Scientist: What is the target?

Colleague: It is the flagellar protein FliJ from Comamonadaceae, or possibly one domain of it.

Scientist: The binder is a nanobody, and both chains are numbered sequentially, with no antibody scheme.

Target: MTAHKSILLAIDLAAAQREQAQAQLQKARQTDAHAQGQMQQLQDYLQETEQRWMKGAQASTSPELLHHHYQFTTRLNQAMALQSGVLQGSRARVEAAQQHLLSVEIRLASFKKLLANRRATQVDIERRREQRQTDEFANLQTQRRQRIQAENGL

Starting nanobody: QVQLVESGGGLVQAGGSLRLSCAASERISSFPAAGWFRQAPGKEREFVAAIIVVYGIPDYADSVKGRFTISRDNNKNTISLQMNSLKPEDTAVYYCAARTRFGRIRYSDSYDHWGQGTQVTVSS

The two are predicted to dock like this:
């Protein structure tokens, strides 16, 4: 029978859970970075569009060009609002994945400490048993010697 | 490895219409932006139209506003450019372009994947 088999199985399971949590965190971070890049693209595009509009307005502006400009910037601002919601979600998922990884790491460390404590206890129990057996053997040898001397003596 | 293939170019009389299509080897939804540039002989490549793919927001050069319409079809994995009221100055090689990283939408050096180009010739 393998001593500590259930703790060793728990360690193996927790280690696998840690690997899964690490992969989930990496994926969440990649998704968040993509969402941030998309927001940056929208922000940069709005800035570019405003700069081009200001240059064009110095030359001439028609009602049709003004209408198209406002329609375009309205859609862009609506997209930025939607992307802000996406970012809030992706940031929350990163935070949740970080907390999950931490919890799994704490659990793994606790199982490893439990195993070490049980191994140390088992070693100490065995040492105490061996010492008692050694003491009993020495006592029996002493009694045998005393009996032999009494028979021969006087 | 992204491949882009243009189709739909040709010869057309002024005032006519053409529809260009660009087929992508990967999902079009994975590109932050995609669009069309053109280059006439002796001129630099210039922006024509692009789309912010995830939100479907099109943008156009001033010279083509009202005449050209860019659209995407995620099911067919294509980007199309409907060109109406064509003028001789629209004569050029038209290139489909896409990119996998975020950047400036109207600038050709921000695009990392290009098609081979399709000739559009508008006769007077």

Where is the site?

Colleague: It is a helical surface, where the target's L42, Y45, F72 and L76 lie among polar Q38, Q41 and Q83 and charged E48, R52 and R75. The binder reaches it mainly through CDR2 and CDR3. All the structures and binding outcomes here are computed, and none is measured.

Scientist: Would V54S+I57L hurt how this binder sticks to the target?

Colleague: No, it should help, according to the prediction. In CDR2, V54 only rests against the target's Q38, whereas serine's hydroxyl hydrogen-bonds to it. Leucine at 57 keeps contact with the target's L76 and trades F72 for R75. Either substitution could account for the gain, and both go into the current lead.

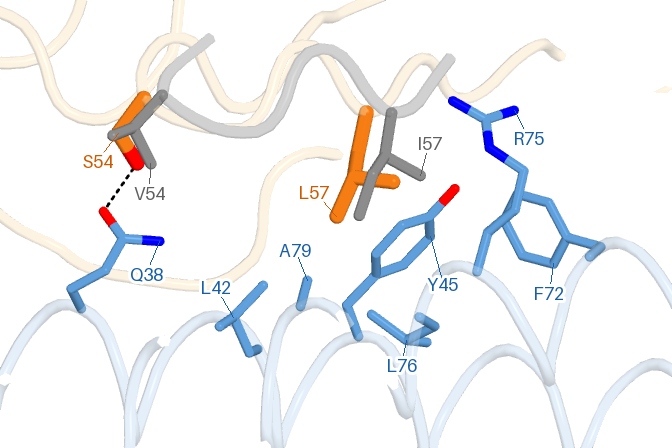
V54S+I57L near the target's Q38, F72, R75 and L76, with old side chains gray, new ones orange and target residues blue. In every panel, a dashed line is a polar contact in that particular model; the text follows the consensus of the predictions, so the two can differ.

Scientist: Before I put D59S+F102H on the order sheet, does it hurt binding?

Colleague: Yes, predicted binding suffers. Serine at 59 in CDR2 still meets the target's Y45 but loses the salt bridge to R52. In CDR3, F102 lies across the target's H34, G37, Q38 and Q41, while histidine reaches just Q40 and Q41. The binder's R104 also loses its salt bridge to the target's E48. New backbone hydrogen bonds from CDR3 apparently don't compensate.

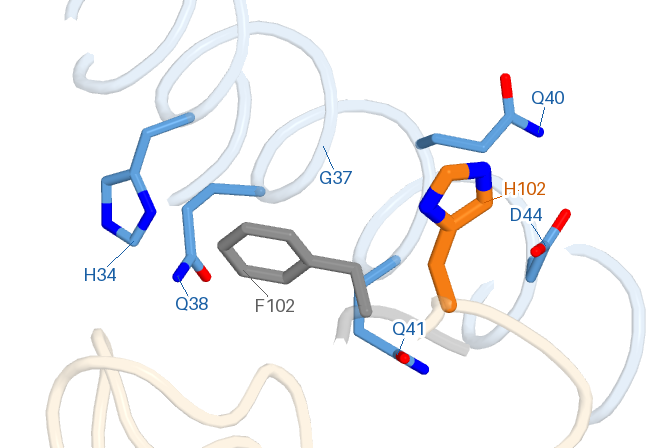
F102H beside the target's H34, G37, Q38, Q40 and Q41.

Scientist: In which direction does D59W+F102L push binding?

Colleague: Sharply downward in the prediction. No reliable bound arrangement emerges, so there are no new contacts to read. Tryptophan replaces a small acid with bulk and leucine removes a flat ring, but I can't apportion the blame.

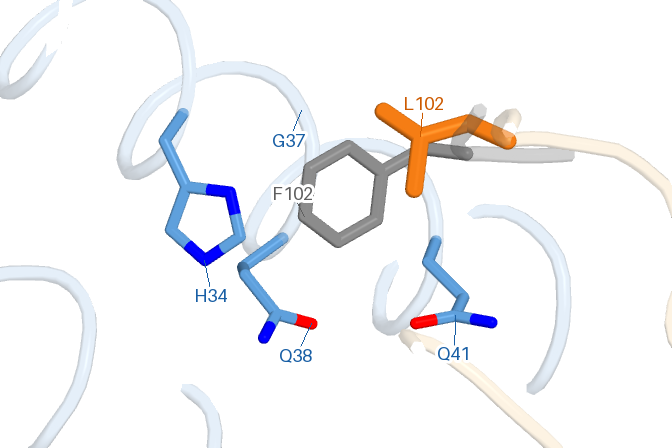
F102L with the target's H34, G37, Q38 and Q41.

Scientist: Would P32N+P58T+R99M weaken the binder's hold?

Colleague: No, it's predicted to help, and all three join the current lead. The prolines at 32 in CDR1 and 58 in CDR2 make backbone hydrogen bonds to the target's Q41 and Y45, respectively, while their replacements only graze the target. Position 99 in CDR3 skims Q41 either way. The benefit may be indirect, since the binder's D59 gains a hydrogen bond to Y45 and its G103 backbone gains one to Q41.

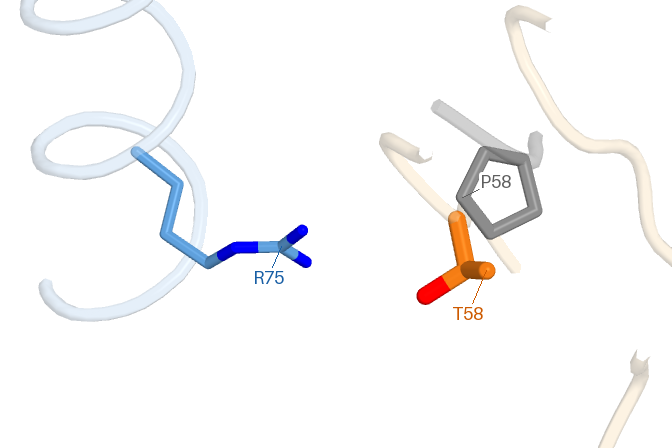
P58T near the target's R75.

Scientist: Before I order R101K, does it cost any binding?

Colleague: No, it's predicted to be essentially neutral. Neither arginine nor lysine makes lasting contact with the target from this CDR3 position, and the charge is preserved. The current lead keeps R101.

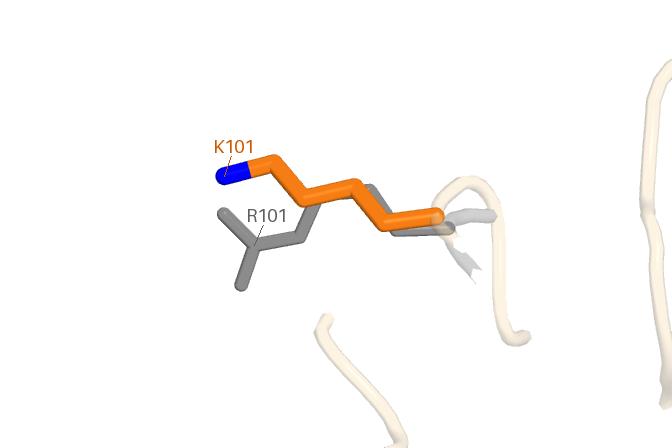
R101K, with no target residue close enough to be drawn.

Scientist: Which way does D59V move binding?

Colleague: Downward, as modelled. The binder's D59 hydrogen-bonds to the target's Y45, lies against Y45 and F72, and forms a salt bridge with R52. Valine keeps only the nonpolar contact with Y45, and the binder's I105 loses its hold on that ring. Although the binder's D62 picks up R52, position 59 seems to need its own polar grip.

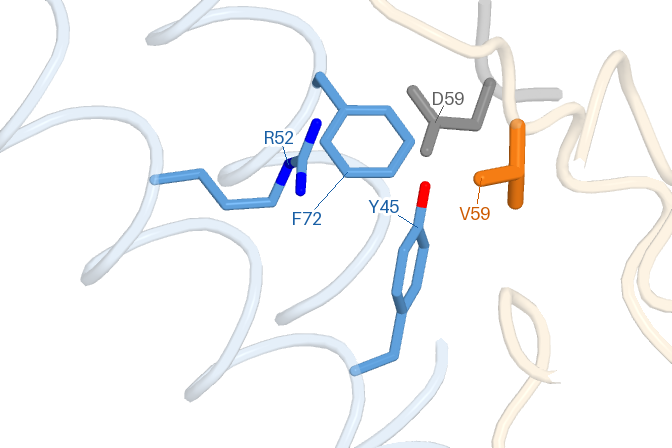
D59V among the target's Y45, R52 and F72.

Scientist: Would G103Q hurt?

Colleague: No, the prediction shows no real effect. This CDR3 residue hydrogen-bonds to the target's Q41 through its backbone, which glutamine does just as glycine does. The current lead keeps glycine.

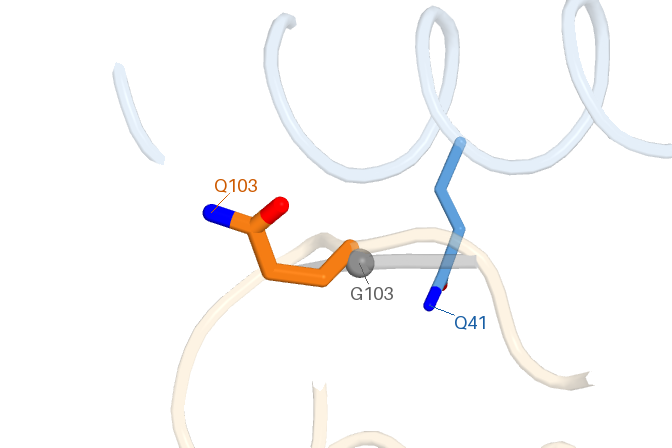
G103Q next to the target's Q41.

Scientist: If F102Q goes on the order sheet, does binding suffer?

Colleague: Yes, it's expected to. Of the target's H34, G37, Q38 and Q41, all covered by the phenyl ring, glutamine retains only G37. The binder's S54 also loses its hydrogen bond to Q38. A broad, flat side chain seems to suit this stretch of helix, where the small G37 leaves room for it.

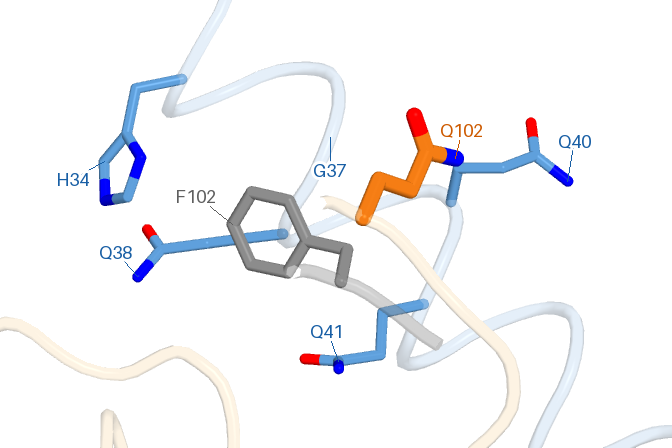
F102Q against the target's H34, G37, Q38 and Q41.

Scientist: In which direction does L57V+T58Y+R106N take binding?

Colleague: Steeply downward, by prediction. Valine at 57 keeps the target's L76 but exchanges R75 for F72, and tyrosine at 58 remains as peripheral as threonine. In CDR3, asparagine at 106 gives up arginine's contact with the target's R52 and hydrogen-bonds to E48. The binder's I52 also leaves the target's Y45. No single substitution can be blamed from this design.

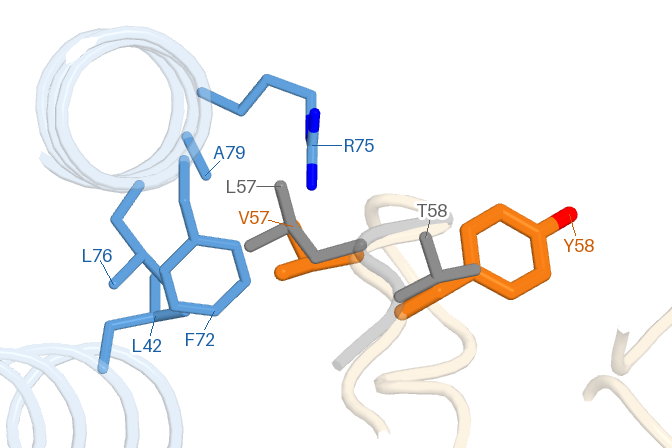
L57V+T58Y near the target's F72, R75 and L76.

Scientist: Would I52L loosen the binder?

Colleague: No, it should actually help in the model, and it enters the current lead. Isoleucine at this CDR2 position leans on the target's Y45, while leucine just brushes Q38, Q41 and L42. The binder's N32 gains a hydrogen bond to Q41, though D59 loses its salt bridge. Leucine's different branching may let the loops settle better, but its own contacts don't explain the gain.

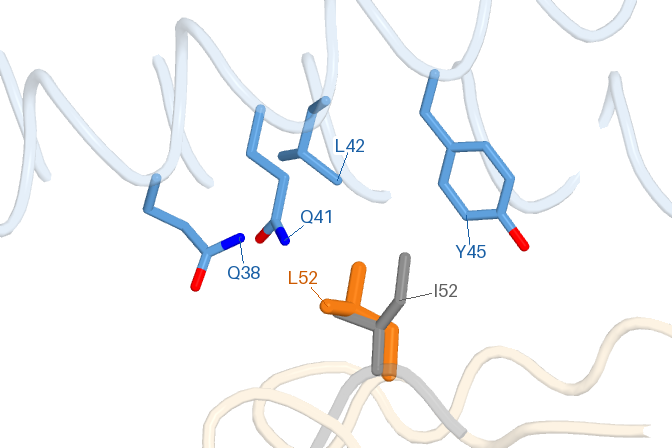
I52L with the target's Q38, Q41, L42 and Y45.

Scientist: Before I order L57G, does it harm binding?

Colleague: Yes, predicted binding drops severely, and no dependable complex forms. Glycine removes the side chain that nestles against the target's R75 and L76, and makes the backbone more flexible. CDR2 probably needs hydrophobic bulk here.

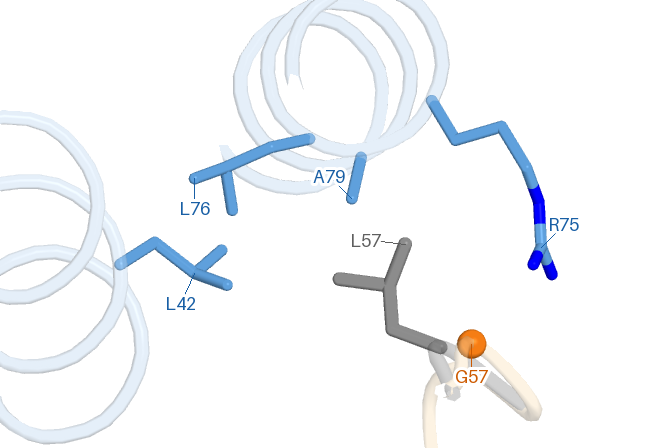
L57G, laid onto the earlier design's pose, near the target's R75 and L76.

Scientist: Where does N32F+S54L+Y55L send binding?

Colleague: Far downward in the prediction, with no trustworthy pose. The binder's N32 and S54 hydrogen-bond to the target's Q41 and Q38, which their nonpolar replacements' side chains cannot do. Y55 in CDR2 spans the target's Q38, L42, A79, L82 and Q83, and leucine is smaller. Any of these changes could contribute.

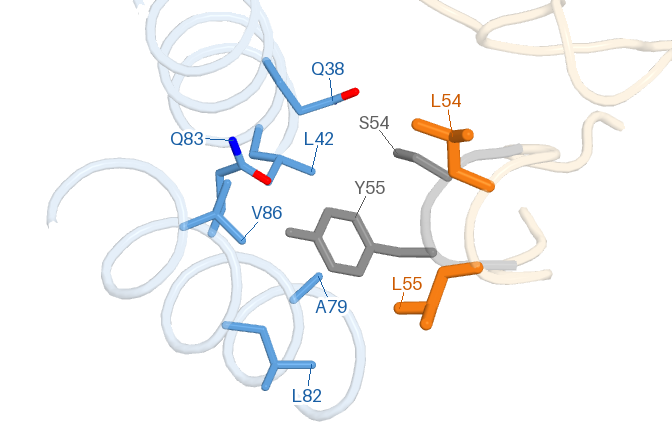
S54L+Y55L, laid onto the earlier design's pose, near the target's Q38, L42, A79 and Q83.

Scientist: Would N32R+D59L+R106E hurt binding?

Colleague: Yes, it's predicted to hurt badly, and the binder finds no convincing placement. Long, charged arginine replaces the asparagine that bonds to the target's Q41, leucine at 59 cannot hydrogen-bond to the target's Y45, and the charge at 106 is reversed. Their effects can't be separated here.

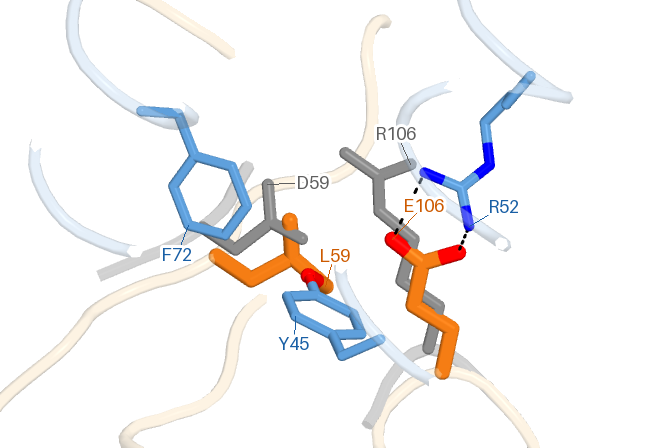
D59L+R106E with the target's Y45, R52 and F72.

Scientist: Before S54P+I105G+R106S goes on the sheet, does it hurt?

Colleague: Yes, modelled binding suffers greatly. Proline at 54 loses the hydrogen bond to the target's Q38. In CDR3, glycine at 105 gives up the target's Y45, and serine at 106 leaves R52 and hardly reaches E48. The binder's N32 loses its hydrogen bond too. Its L52, D59 and Y107 pick up contacts, evidently without making up the difference.

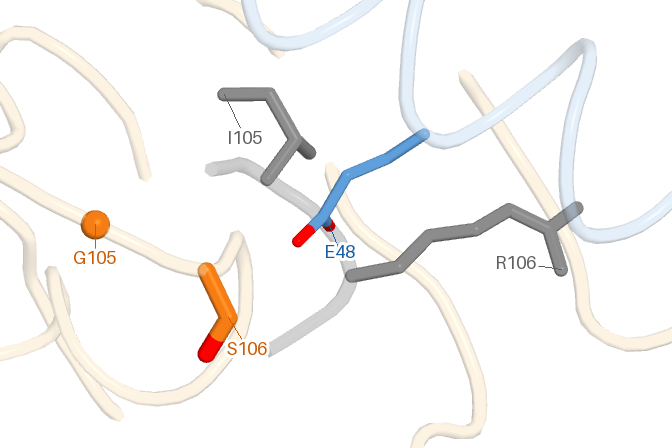
I105G+R106S near the target's E48, with the old binder laid onto the new pose.

Scientist: In which direction does Y107S push binding?

Colleague: Nowhere; predicted binding stays about level. This CDR3 tyrosine only skims the target's E48 and serine makes no steady contact, so there is probably little to lose. The current lead is unchanged.

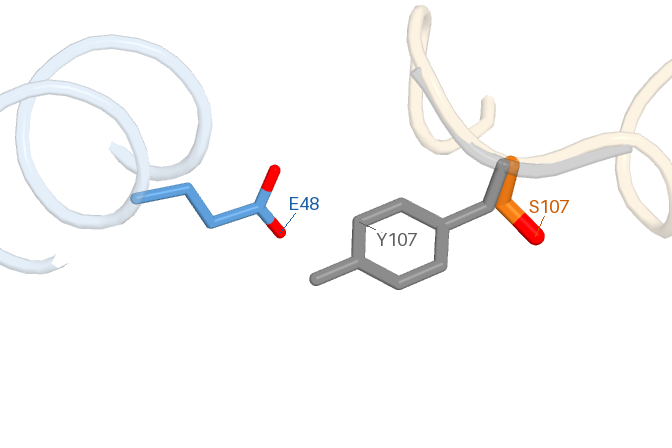
Y107S near the target's E48.

Scientist: Would I105Q hurt how the binder sticks?

Colleague: Yes, it's predicted to. Glutamine still lies against the target's Y45, but the surroundings shift. The binder's N32 and D59 lose their hydrogen bonds and its L57 leaves the target's L76, despite new contacts from its L52 and T58. A branched hydrophobic side chain may seat the tyrosine ring better than a flexible, polar one.

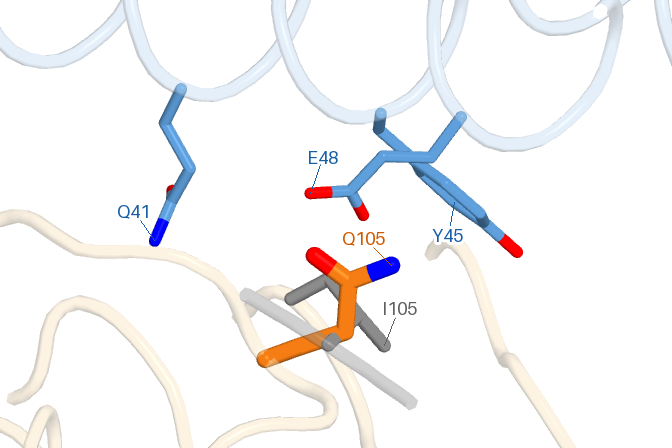
I105Q beside the target's Q41, Y45 and E48.

Scientist: Before I order Y55F, does binding suffer?

Colleague: No, it's essentially neutral in the prediction. Phenylalanine loses the hydrogen bonds to the target's Q83 and the contact with L82, yet still covers Q38, L42, A79 and Q83. The binder's L52 and L57 also gain contact with the target's Y45. The ring seems to matter more than the hydroxyl, and the current lead keeps tyrosine.

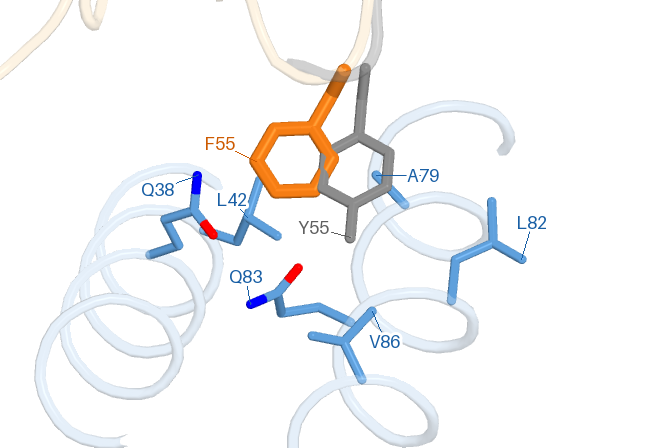
Y55F among the target's Q38, L42, A79, L82 and Q83.

Scientist: Which way does R106E alone push binding?

Colleague: Strongly downward, as predicted. The binder's R106 lies against the target's R52 despite their like charges. Glutamate forms a salt bridge with R52 and touches Y45, and the binder's D59 regains its bridge as well. However, the new negative charge sits near the target's E48. That repulsion may contribute, but the contacts don't fully explain so large a loss.

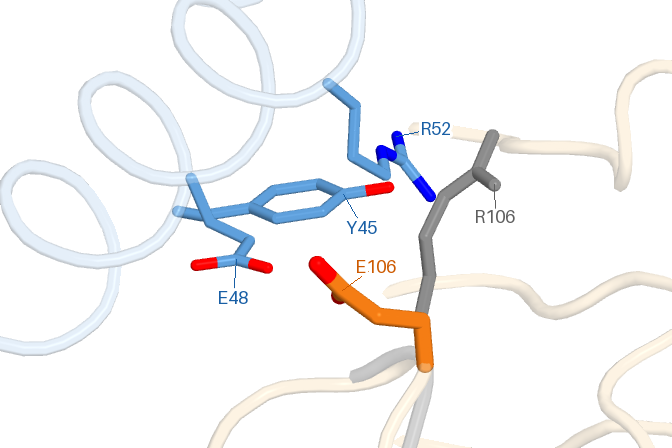
R106E with the target's Y45, E48 and R52.

Scientist: Which design comes out best overall?

Colleague: The one carrying P32N+I52L+V54S+I57L+P58T+R99M. Its predicted binding is far better than the starting nanobody's, though the modelled interface is only moderately certain.

Its sequence is: QVQLVESGGGLVQAGGSLRLSCAASERISSFNAAGWFRQAPGKEREFVAAILVSYGLTDYADSVKGRFTISRDNNKNTISLQMNSLKPEDTAVYYCAAMTRFGRIRYSDSYDHWGQGTQVTVSS

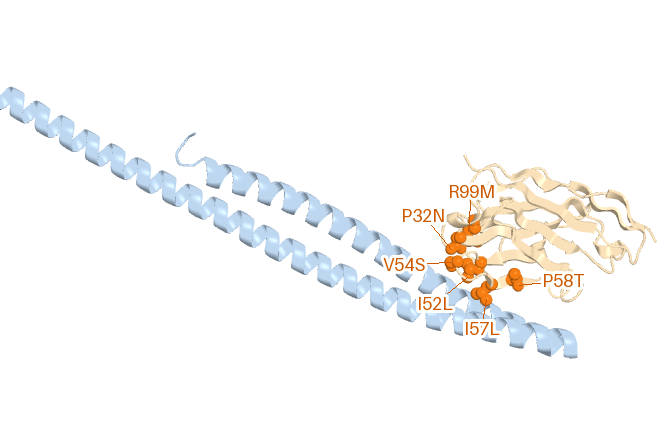
The whole final complex, with the target pale blue, the binder pale orange and side chains that differ from the start as orange spheres.

Scientist: So what does this target want from a binder?

Colleague: The predictions favor an aromatic ring at binder position 55, over the target's L42 and A79, and phenylalanine at 102, across H34, G37, Q38 and Q41. They favor hydrophobic side chains at 57, against the target's R75 and L76, and at 105, against Y45, with leucine preferred to isoleucine at 52.

Around these, they favor aspartate at binder position 59, hydrogen-bonding to the target's Y45, and arginine at 106. In the best design, the binder's N32 and S54 bond to the target's Q41 and Q38, and its R104 pairs with E48, though none of these is tested alone. Binder positions 101, 103 and 107 tolerate the substitutions tried.

The predictions argue against stripping the side chain from 57, putting glutamine at 102 or 105, or making 59 nonpolar. They also caution against chasing a salt bridge to the target's R52, since one design improves while losing it and another falls sharply while gaining it.